Shaping a nanobody against a bacterial mRNA interferase

The target was an mRNA interferase from Bacillaceae, a type of enzyme that cleaves messenger RNA. The site combined strand residues with neighboring loops, offering hydrophobic patches, charged side chains and exposed backbone.

Target sequence: MRIKRGNIHYVNFSSNRGSSIQRGVRPALILQCDAGNKHSTTTTVIPISSKQKGLPMHVRIDKSDCKMGELECTSYVFCEQIRVVNQDDVHSKICVVHKNVLERIHTALMIHLGFKKNKEKKEKLATV

Starting nanobody: QVQLQESGGGLVQAGGSLRLSCAASGSISSIPHMGWYRQAPGKQRELLASISKNGIPMYADSVKDRFTISRDNAKNTVYLQINSLKPEDTAVYYCNSIARVGGGGYEIYWGQGTQVTVSS

Here is the predicted structure of the unmutated complex.
């Protein structure tokens, strides 16, 4: 199976243990670079949910954001839940997203990891 | 509980074609996402094609010009047409079903597989 950055797959998260952690199969976006995907037994993914929770590191994706395949509904990439999985746990491909989705995820991860502040509105006002 | 049964495999000459079928039975509560995989001896299982509940297919680059996935929801069956077969296509072919279950999750069901052998 070929795992590529920017693909959305069903991913089996059942290897996560704990009663408070959501288990089972969920859609997830492959974020790991393709050199890593080719040369590792693992990959890095971000889970996707249909539930809107409004956090600044959640990236909305619509059906129009898929250049191939389809999402069933508007979905949200929960960037704070980025995690490593075994490639054997990556199953059927759902869709391929446009490059601009990956750019929005990059910004959301920068916010989540503390490299960029969610102050864009305030900074624009200050620089005028 | 969902049970999957593949059929349509066999021995075929290079350049030939087969149509694989995967029939689902049991407690089918929603139209599932379906996929076809193959595994050759000593190799990892490879995703070939998948199809959404609305019939939208996705293909691996290695097979997109030769393989066609389709579904018949009235029969709970998914098909894989495999054309222009090569000896390197020899493998056990598996289908899976990924169906929504209660609580917003999904479950994966696998068939037992059907052997495809391509002679030169």
């Amino acid at each position: 199976m070929r795992i590529k950055r920017g693909n959305i797959h069903y991913v089996n998260f059942s290897s996560n243990r704990g009663s408070s952690i959501q288990r089972g199969v969920r859609p997830a976006l492959i974020l790991q670079c393709d050199a890593g995907n080719k040369h590792s037994t693992t990959t890095t993914v971000i889970p996707i949910s249909s539930k809107q929770k409004g956090l600044p590191m959640h990236v909305r994706i619509d059906k129009s954001d898929c250049k191939m395949g389809e999402l069933e509904c508007t979905s949200y990439v929960f960037c704070e839940q980025i995690r490593v999985v075994n490639q054997d746990d990556v199953h059927s491909k759902i869709c391929v997203v446009h490059k601009n989705v990956l750019e929005r995820i990059h910004t959301a991860l920068m916010i989540h990891l503390g490299f960029k502040k969610n102050k864009e509105k305030k900074e624009k006002l200050a620089t005028v | 509980q969902v049970q999957l049964q593949e059929s349509g495999g066999g021995l075929v000459q290079a350049g030939g074609s087969l149509r694989l079928s995967c029939a689902a039975s049991g407690s089918i509560s929603s139209i599932p996402h379906m996929g076809w995989y193959r595994q050759a001896p000593g190799k990892q299982r490879e995703l070939l094609a998948s199809i959404s509940k609305n019939g939208i297919p996705m293909y691996a680059d290695s097979v997109k010009d030769r393989f066609t996935i389709s579904r018949d929801n009235a029969k709970n069956t998914v098909y894989l047409q495999i054309n222009s077969l090569k000896p390197e296509d020899t493998a056990v072919y598996y289908c899976n079903s990924i169906a929504r279950v209660g609580g917003g999750g999904y479950e994966i069901y696998w068939g037992q597989g059907t052997q495809v052998t391509v002679s030169s």

All structures and binding effects described here came from prediction, not measurement. Numbering runs sequentially along each chain, without an antibody scheme. Every change was made in the binder and compared with the reference, the best design up to that point.

1. Phenylalanine in place of Met58 (CDR2) came with aspartate in place of Gly104 (CDR3). The methionine had packed on target Met68, Gly69, Lys93 and Cys95, while the glycine grazed target Arg26. The pair was flagged as probably tighter and became the reference. Phe58 traded Cys95 for target Met1, and Asp104 hydrogen-bonded to target Ser50. Either the broad ring or the new polar anchor could have helped.

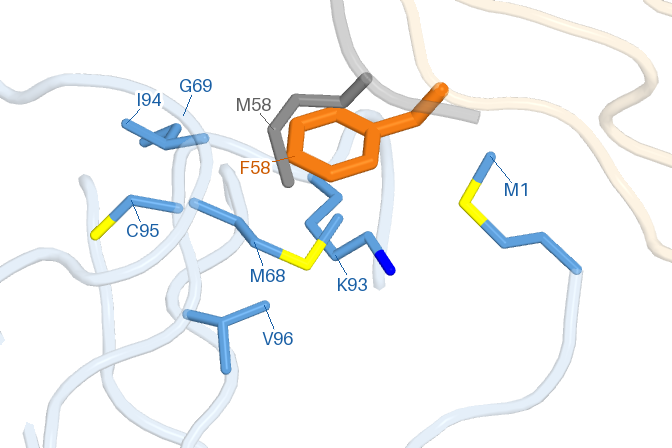
Phenylalanine in place of Met58 near target Met68, Gly69 and Lys93, with the old side chain gray, the new one orange and target residues blue. Only one of the repeated predictions is pictured each time, with dashes for its possible hydrogen bonds; the text goes by what most predictions agree on, which may be fewer bonds.

2. Aspartate went in place of Tyr106 (CDR3), which had packed on target Tyr10, Val25 and Pro27 and hydrogen-bonded to Glu72 and the Val25 backbone. Computationally, this binder compared favorably and became the reference. Asp106 kept only the backbone bond, while binder His33 gained a hydrogen bond to target Ser92 and binder Leu47 met target Arg2. The contacts did not readily explain a gain despite the lost packing.

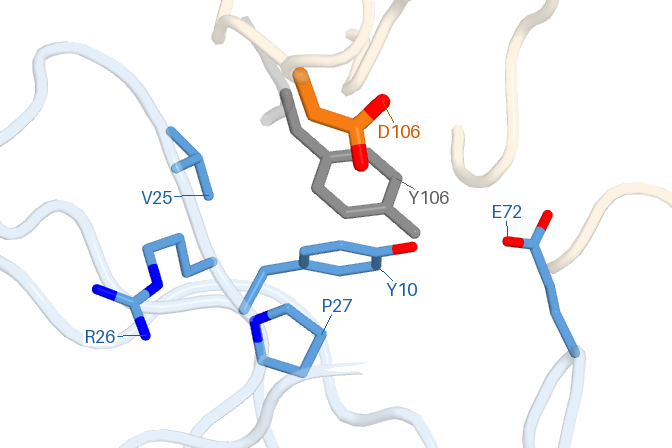
Aspartate in place of Tyr106 beside target Tyr10, Val25, Pro27 and Glu72.

3. Valine went in place of His33 (CDR1), which had packed on target Tyr10, Ser92 and Ile94 and hydrogen-bonded to Ser92. The binder was predicted to bind worse, so the reference stood. Val33 lost Ile94 and the hydrogen bond, and binder Asp106 lost its backbone bond. A short, nonpolar side chain probably bridged this surface less well.

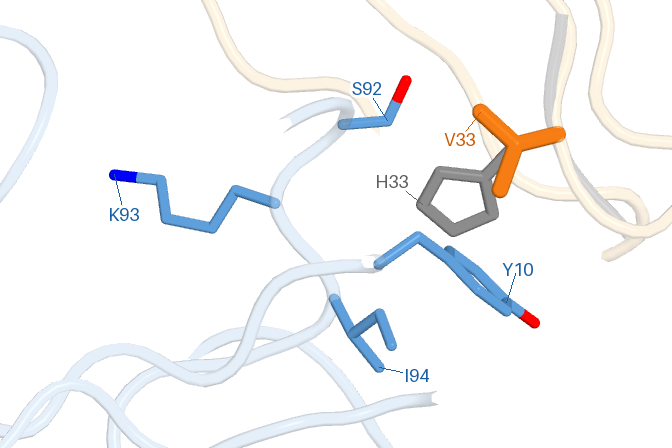
Valine in place of His33 near target Tyr10, Ser92 and Ile94.

4. Lysine went in place of both Ile56 (CDR2), which had packed on target Gly69 and Glu70, and Ile108 (CDR3), which had rested on target Val25 and His91. Predicted affinity fell steeply, and both were discarded. The complex could not be placed with confidence. Putting charge into packed positions may have been costly, but neither change was tested alone.

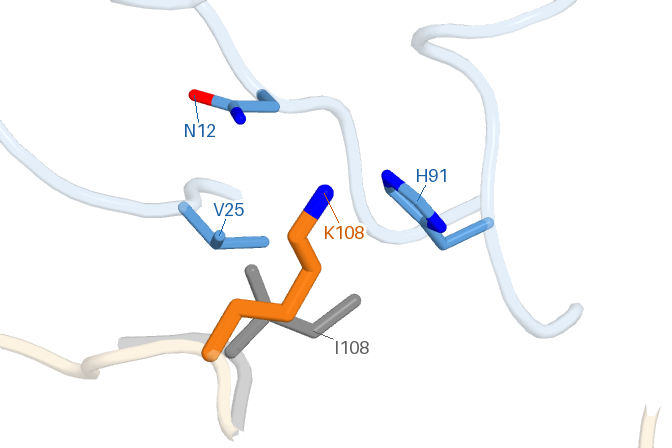
Lysine in place of Ile108 near target Val25 and His91, with the variant laid onto the earlier design's pose.

5. Glutamine went in place of Glu107 (CDR3), the salt-bridge partner of target Arg23. Our model estimated essentially unchanged binding, and the reference stayed. Gln107 lost the bridge and only brushed target Val25. The charge pair apparently added little, as is common when water competes for both partners.

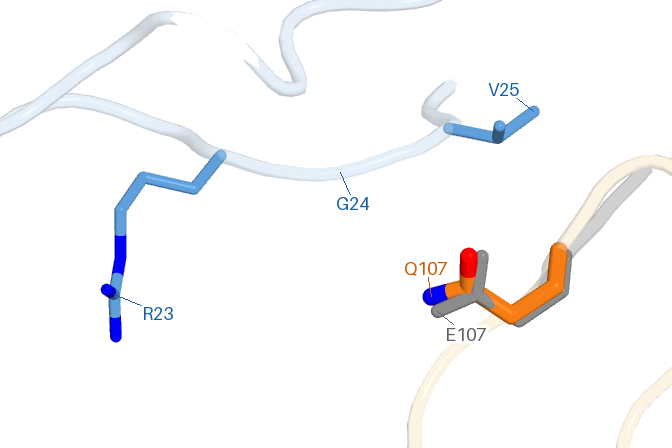
Glutamine in place of Glu107 near target Arg23 and Val25.

6. Leucine in place of Gly105 (CDR3) accompanied phenylalanine in place of Asp106. The glycine had lacked a steady contact, and the aspartate had offered only its backbone bond to target Val25. The pair was flagged as probably tighter and became the reference. Leu105 packed on target Gly24 and Arg26, while Phe106 kept the bond and covered target Tyr10, Val25 and Pro27. Binder Asp104 also reached target Ser49. Added nonpolar burial plausibly helped, although the credit could not be divided.

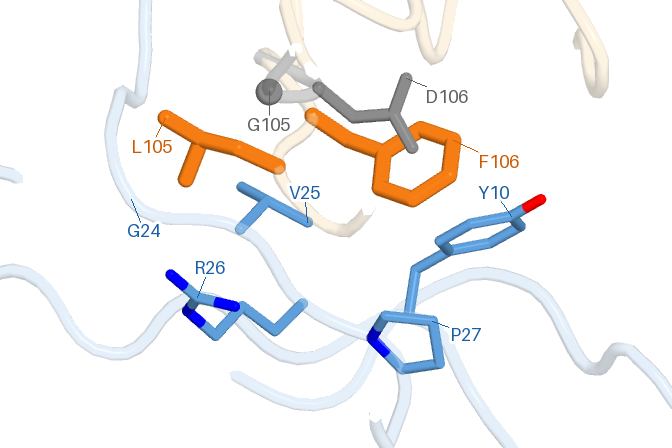
Leucine in place of Gly105 and phenylalanine in place of Asp106 near target Tyr10, Gly24, Val25, Arg26 and Pro27.

7. Proline in place of Gly103 (CDR3), which had no lasting contact, came with aspartate in place of Glu107, which had paired with target Arg23. Computationally, the variant bound comparably and was not kept. Pro103 skimmed target Ser50, and Asp107 preserved the salt bridge, leaving the interface much as before.

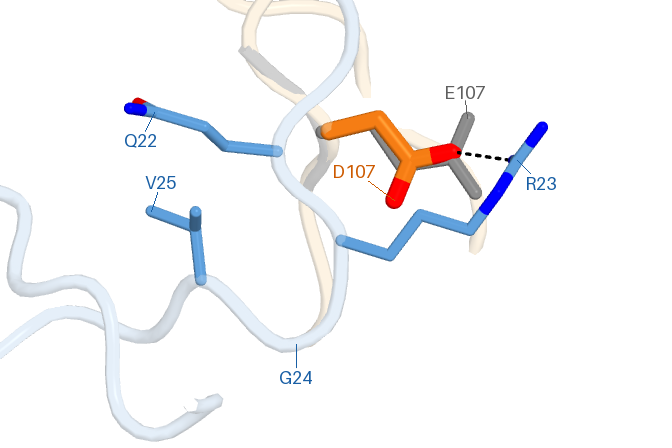
Aspartate in place of Glu107 beside target Arg23.

8. Arginine went in place of Asn54 (CDR2), which had packed against and hydrogen-bonded to target Glu70. The binder was predicted to bind no differently, so asparagine remained. Arg54 formed a salt bridge with Glu70, apparently exchanging one polar interaction for another of similar worth.

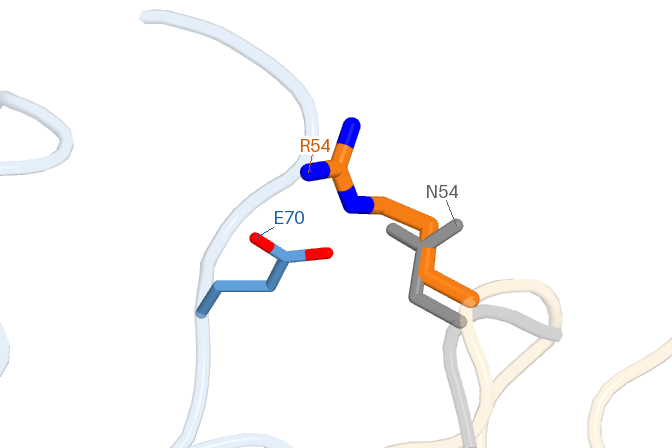
Arginine in place of Asn54 beside target Glu70.

9. Proline in place of Asn54 was combined with tryptophan in place of Phe106. The old residues had engaged target Glu70 and the Tyr10, Val25 and Pro27 patch, respectively. Predicted affinity dropped sharply, and the reference stood. Pro54 hardly reached Glu70. Trp106 kept the phenylalanine's contacts, but binder Leu105 left target Gly24. Proline may have strained CDR2, or the larger ring may have crowded CDR3.

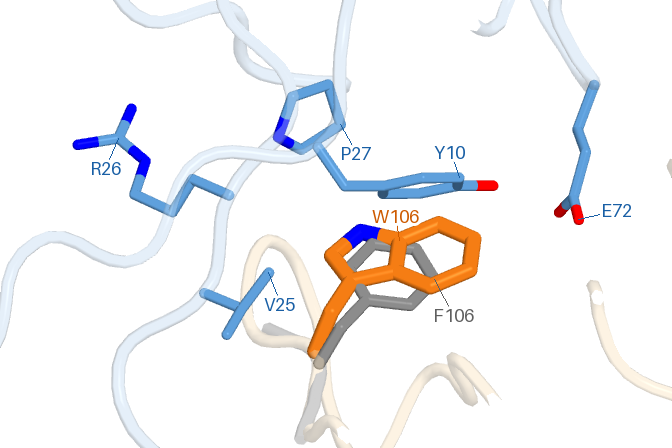
Tryptophan in place of Phe106 near target Tyr10, Val25 and Pro27.

10. Glycine in place of Arg100 (CDR3) came with glutamate in place of Asp104. The arginine had formed a salt bridge with target Glu72, and the aspartate had hydrogen-bonded to target Ser49 and Ser50. Our model estimated diminished binding, and neither change was kept. Gly100 made no stable contact, and binder Leu105 lost target Gly24. Glu104 retained the serine bonds and reached target Lys51. A more flexible or displaced loop might have been responsible.

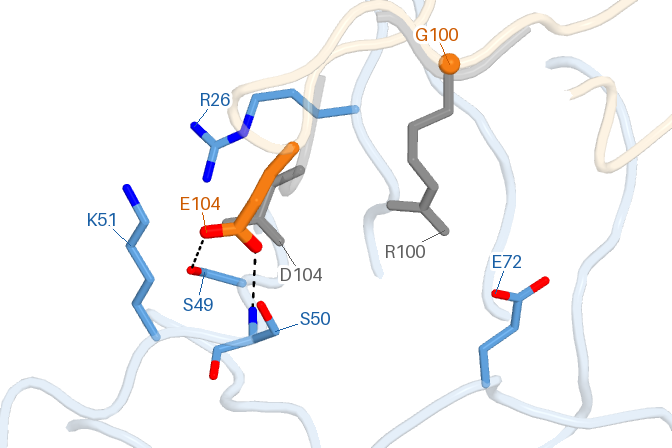
Glycine in place of Arg100 and glutamate in place of Asp104 near target Ser49, Ser50, Lys51 and Glu72.

11. Valine went in place of Phe58, which by now lay against target Met68, Gly69, Lys93 and Ile94. It was flagged as probably far looser and was dropped. Val58 reached only Lys93, and binder Tyr37 lost its hydrogen bond to target His91. This single change suggested that the patch needed a large side chain to span it.

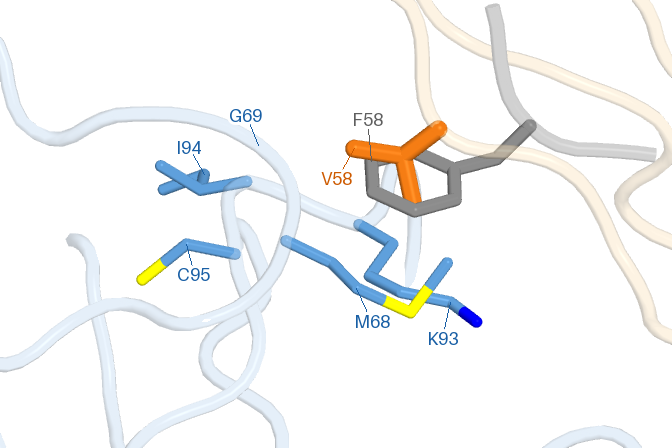
Valine in place of Phe58 near target Met68, Gly69, Lys93 and Ile94.

12. Histidine in place of Asn54 and tyrosine in place of Arg100 altered the partners of target Glu70 and Glu72, respectively. Computationally, binding was comparable, and the reference stayed. His54 only grazed those glutamates, and Tyr100 found no steady partner. Both polar links therefore looked dispensable, so their loss alone was unlikely to explain trials 9 and 10.

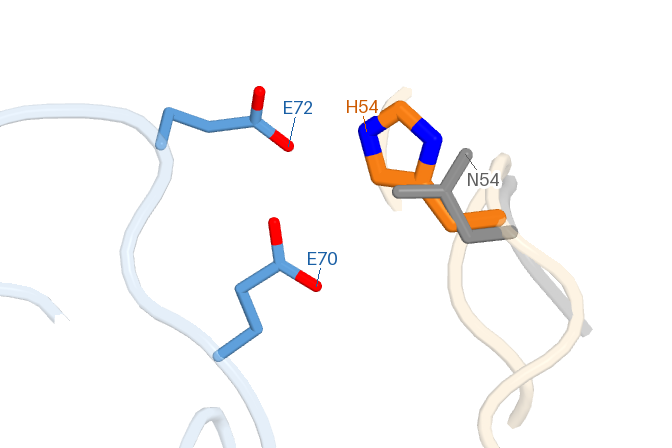
Histidine in place of Asn54 near target Glu70 and Glu72.

13. Aspartate in place of Glu107, the partner of target Arg23, was next tried alone. The binder was predicted to bind about equally well, and glutamate remained. This time Asp107 lost the bridge and just brushed target Gly24, again suggesting that the charge pair mattered little.

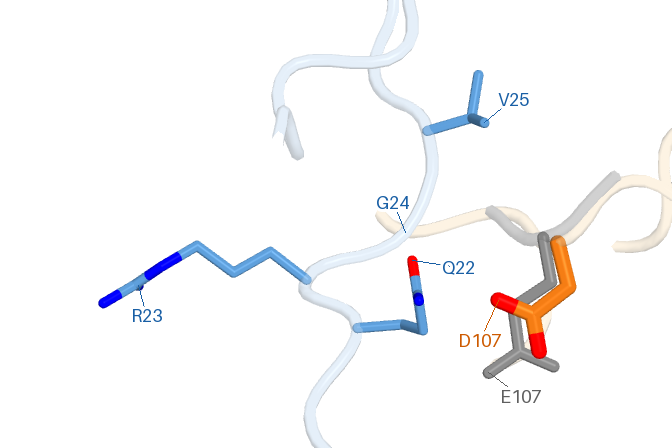
Aspartate in place of Glu107 near target Arg23 and Gly24.

14. Leucine in place of Phe106 came with proline in place of Ile108. The ring had covered target Tyr10, Val25 and Pro27, while the isoleucine had packed on Val25 and His91 and made a backbone bond with target Gln22. Predicted affinity declined, and the reference held. The pose shifted, Leu106 lost Pro27, and Pro108 kept its packing but lost the Gln22 bond. Proline lacks an amide hydrogen, which may have contributed.

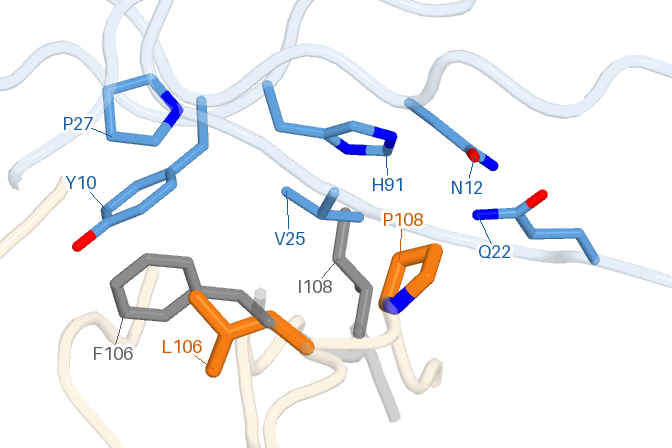
Leucine in place of Phe106 and proline in place of Ile108 near target Tyr10, Gln22, Val25, Pro27 and His91.

15. Asparagine went in place of Lys53 (CDR2), which had been only glancingly close to target Glu72. Our model estimated no real change in binding, so lysine stayed. Asn53 made no persistent contact, consistent with a peripheral position.

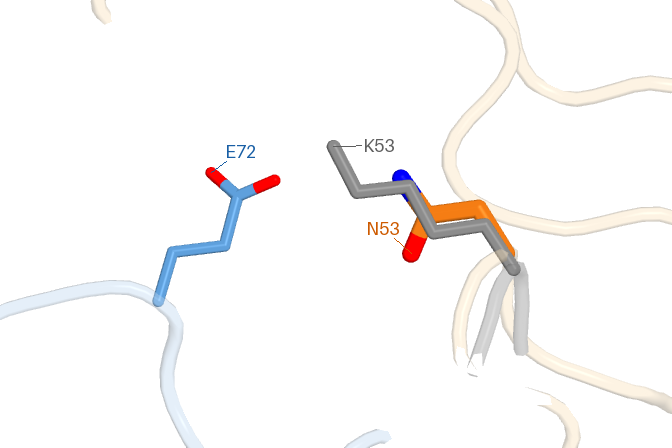
Asparagine in place of Lys53 near target Glu72.

16. Isoleucine in place of Phe58 accompanied tyrosine in place of Ile108. The old residues had packed on the target's Met68 and Lys93 patch and on its Val25 and His91, respectively. The pair was flagged as probably much looser and was discarded. Ile58 lost Met68 and Ile94, while Tyr108 gave up Val25 and hydrogen-bonded to target Ser92. The reduced coverage at 58 echoed trial 11, though tyrosine may have shared the blame.

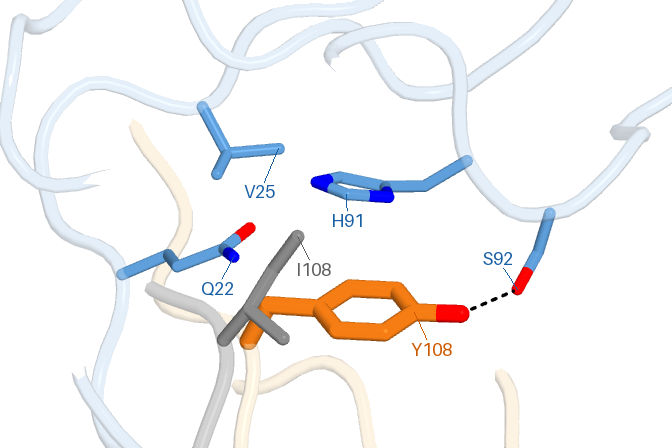
Tyrosine in place of Ile108 near target Val25, His91 and Ser92.

17. Phenylalanine in place of Ser52 (CDR2), which had scarcely touched target Glu70, came with glutamate in place of Phe58, the ring over target Met68, Gly69, Lys93 and Ile94. Computationally, this binder compared very unfavorably, and the reference stood. Phe52 took over Gly69, Lys93 and Ile94, and Glu58 formed a salt bridge with Lys93, but binder His33, Tyr37 and Leu47 lost contacts. A relocated ring and a charge pair apparently could not substitute for the original packing.

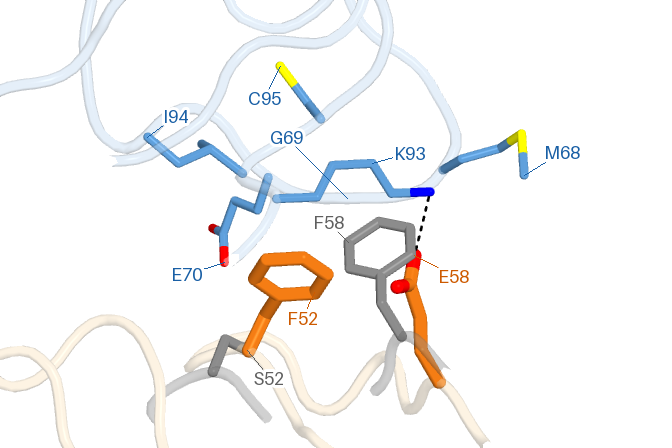
Phenylalanine in place of Ser52 and glutamate in place of Phe58 near target Met68, Gly69, Lys93 and Ile94.

The best design came from trial 6 and carried Phe58, Asp104, Leu105 and Phe106. It had a confidently modelled interface and was predicted to bind far better than the starting nanobody.

Final sequence: QVQLQESGGGLVQAGGSLRLSCAASGSISSIPHMGWYRQAPGKQRELLASISKNGIPFYADSVKDRFTISRDNAKNTVYLQINSLKPEDTAVYYCNSIARVGGDLFEIYWGQGTQVTVSS

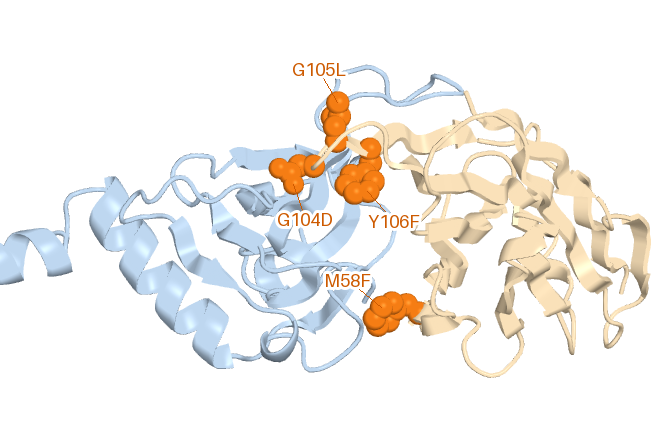
The final complex, with the target pale blue, the binder pale orange and side chains that differ from the start as orange spheres.

The predictions favored a large hydrophobic side chain at binder position 58, with phenylalanine spanning target Met68, Gly69, Lys93 and Ile94. In CDR3, they favored Leu105 and Phe106 together over target Tyr10 and the stretch from Gly24 to Pro27, although aspartate had outperformed tyrosine at 106. Backbone bonds from binder positions 106 and 108 to target Val25 and Gln22 accompanied this packing, and binder Asp104 supplied a short hydrogen-bond acceptor for target Ser49 and Ser50. Histidine was preferred to valine at binder position 33.

Salt bridges to target Arg23, Glu70 and Glu72 appeared to offer little. The clearest thing to avoid was a smaller side chain at binder position 58. On the weaker evidence of paired changes, the predictions also favored keeping isoleucine at 56 and 108, and avoiding proline at 54, tryptophan or leucine at 106, and glycine at 100 combined with glutamate at 104.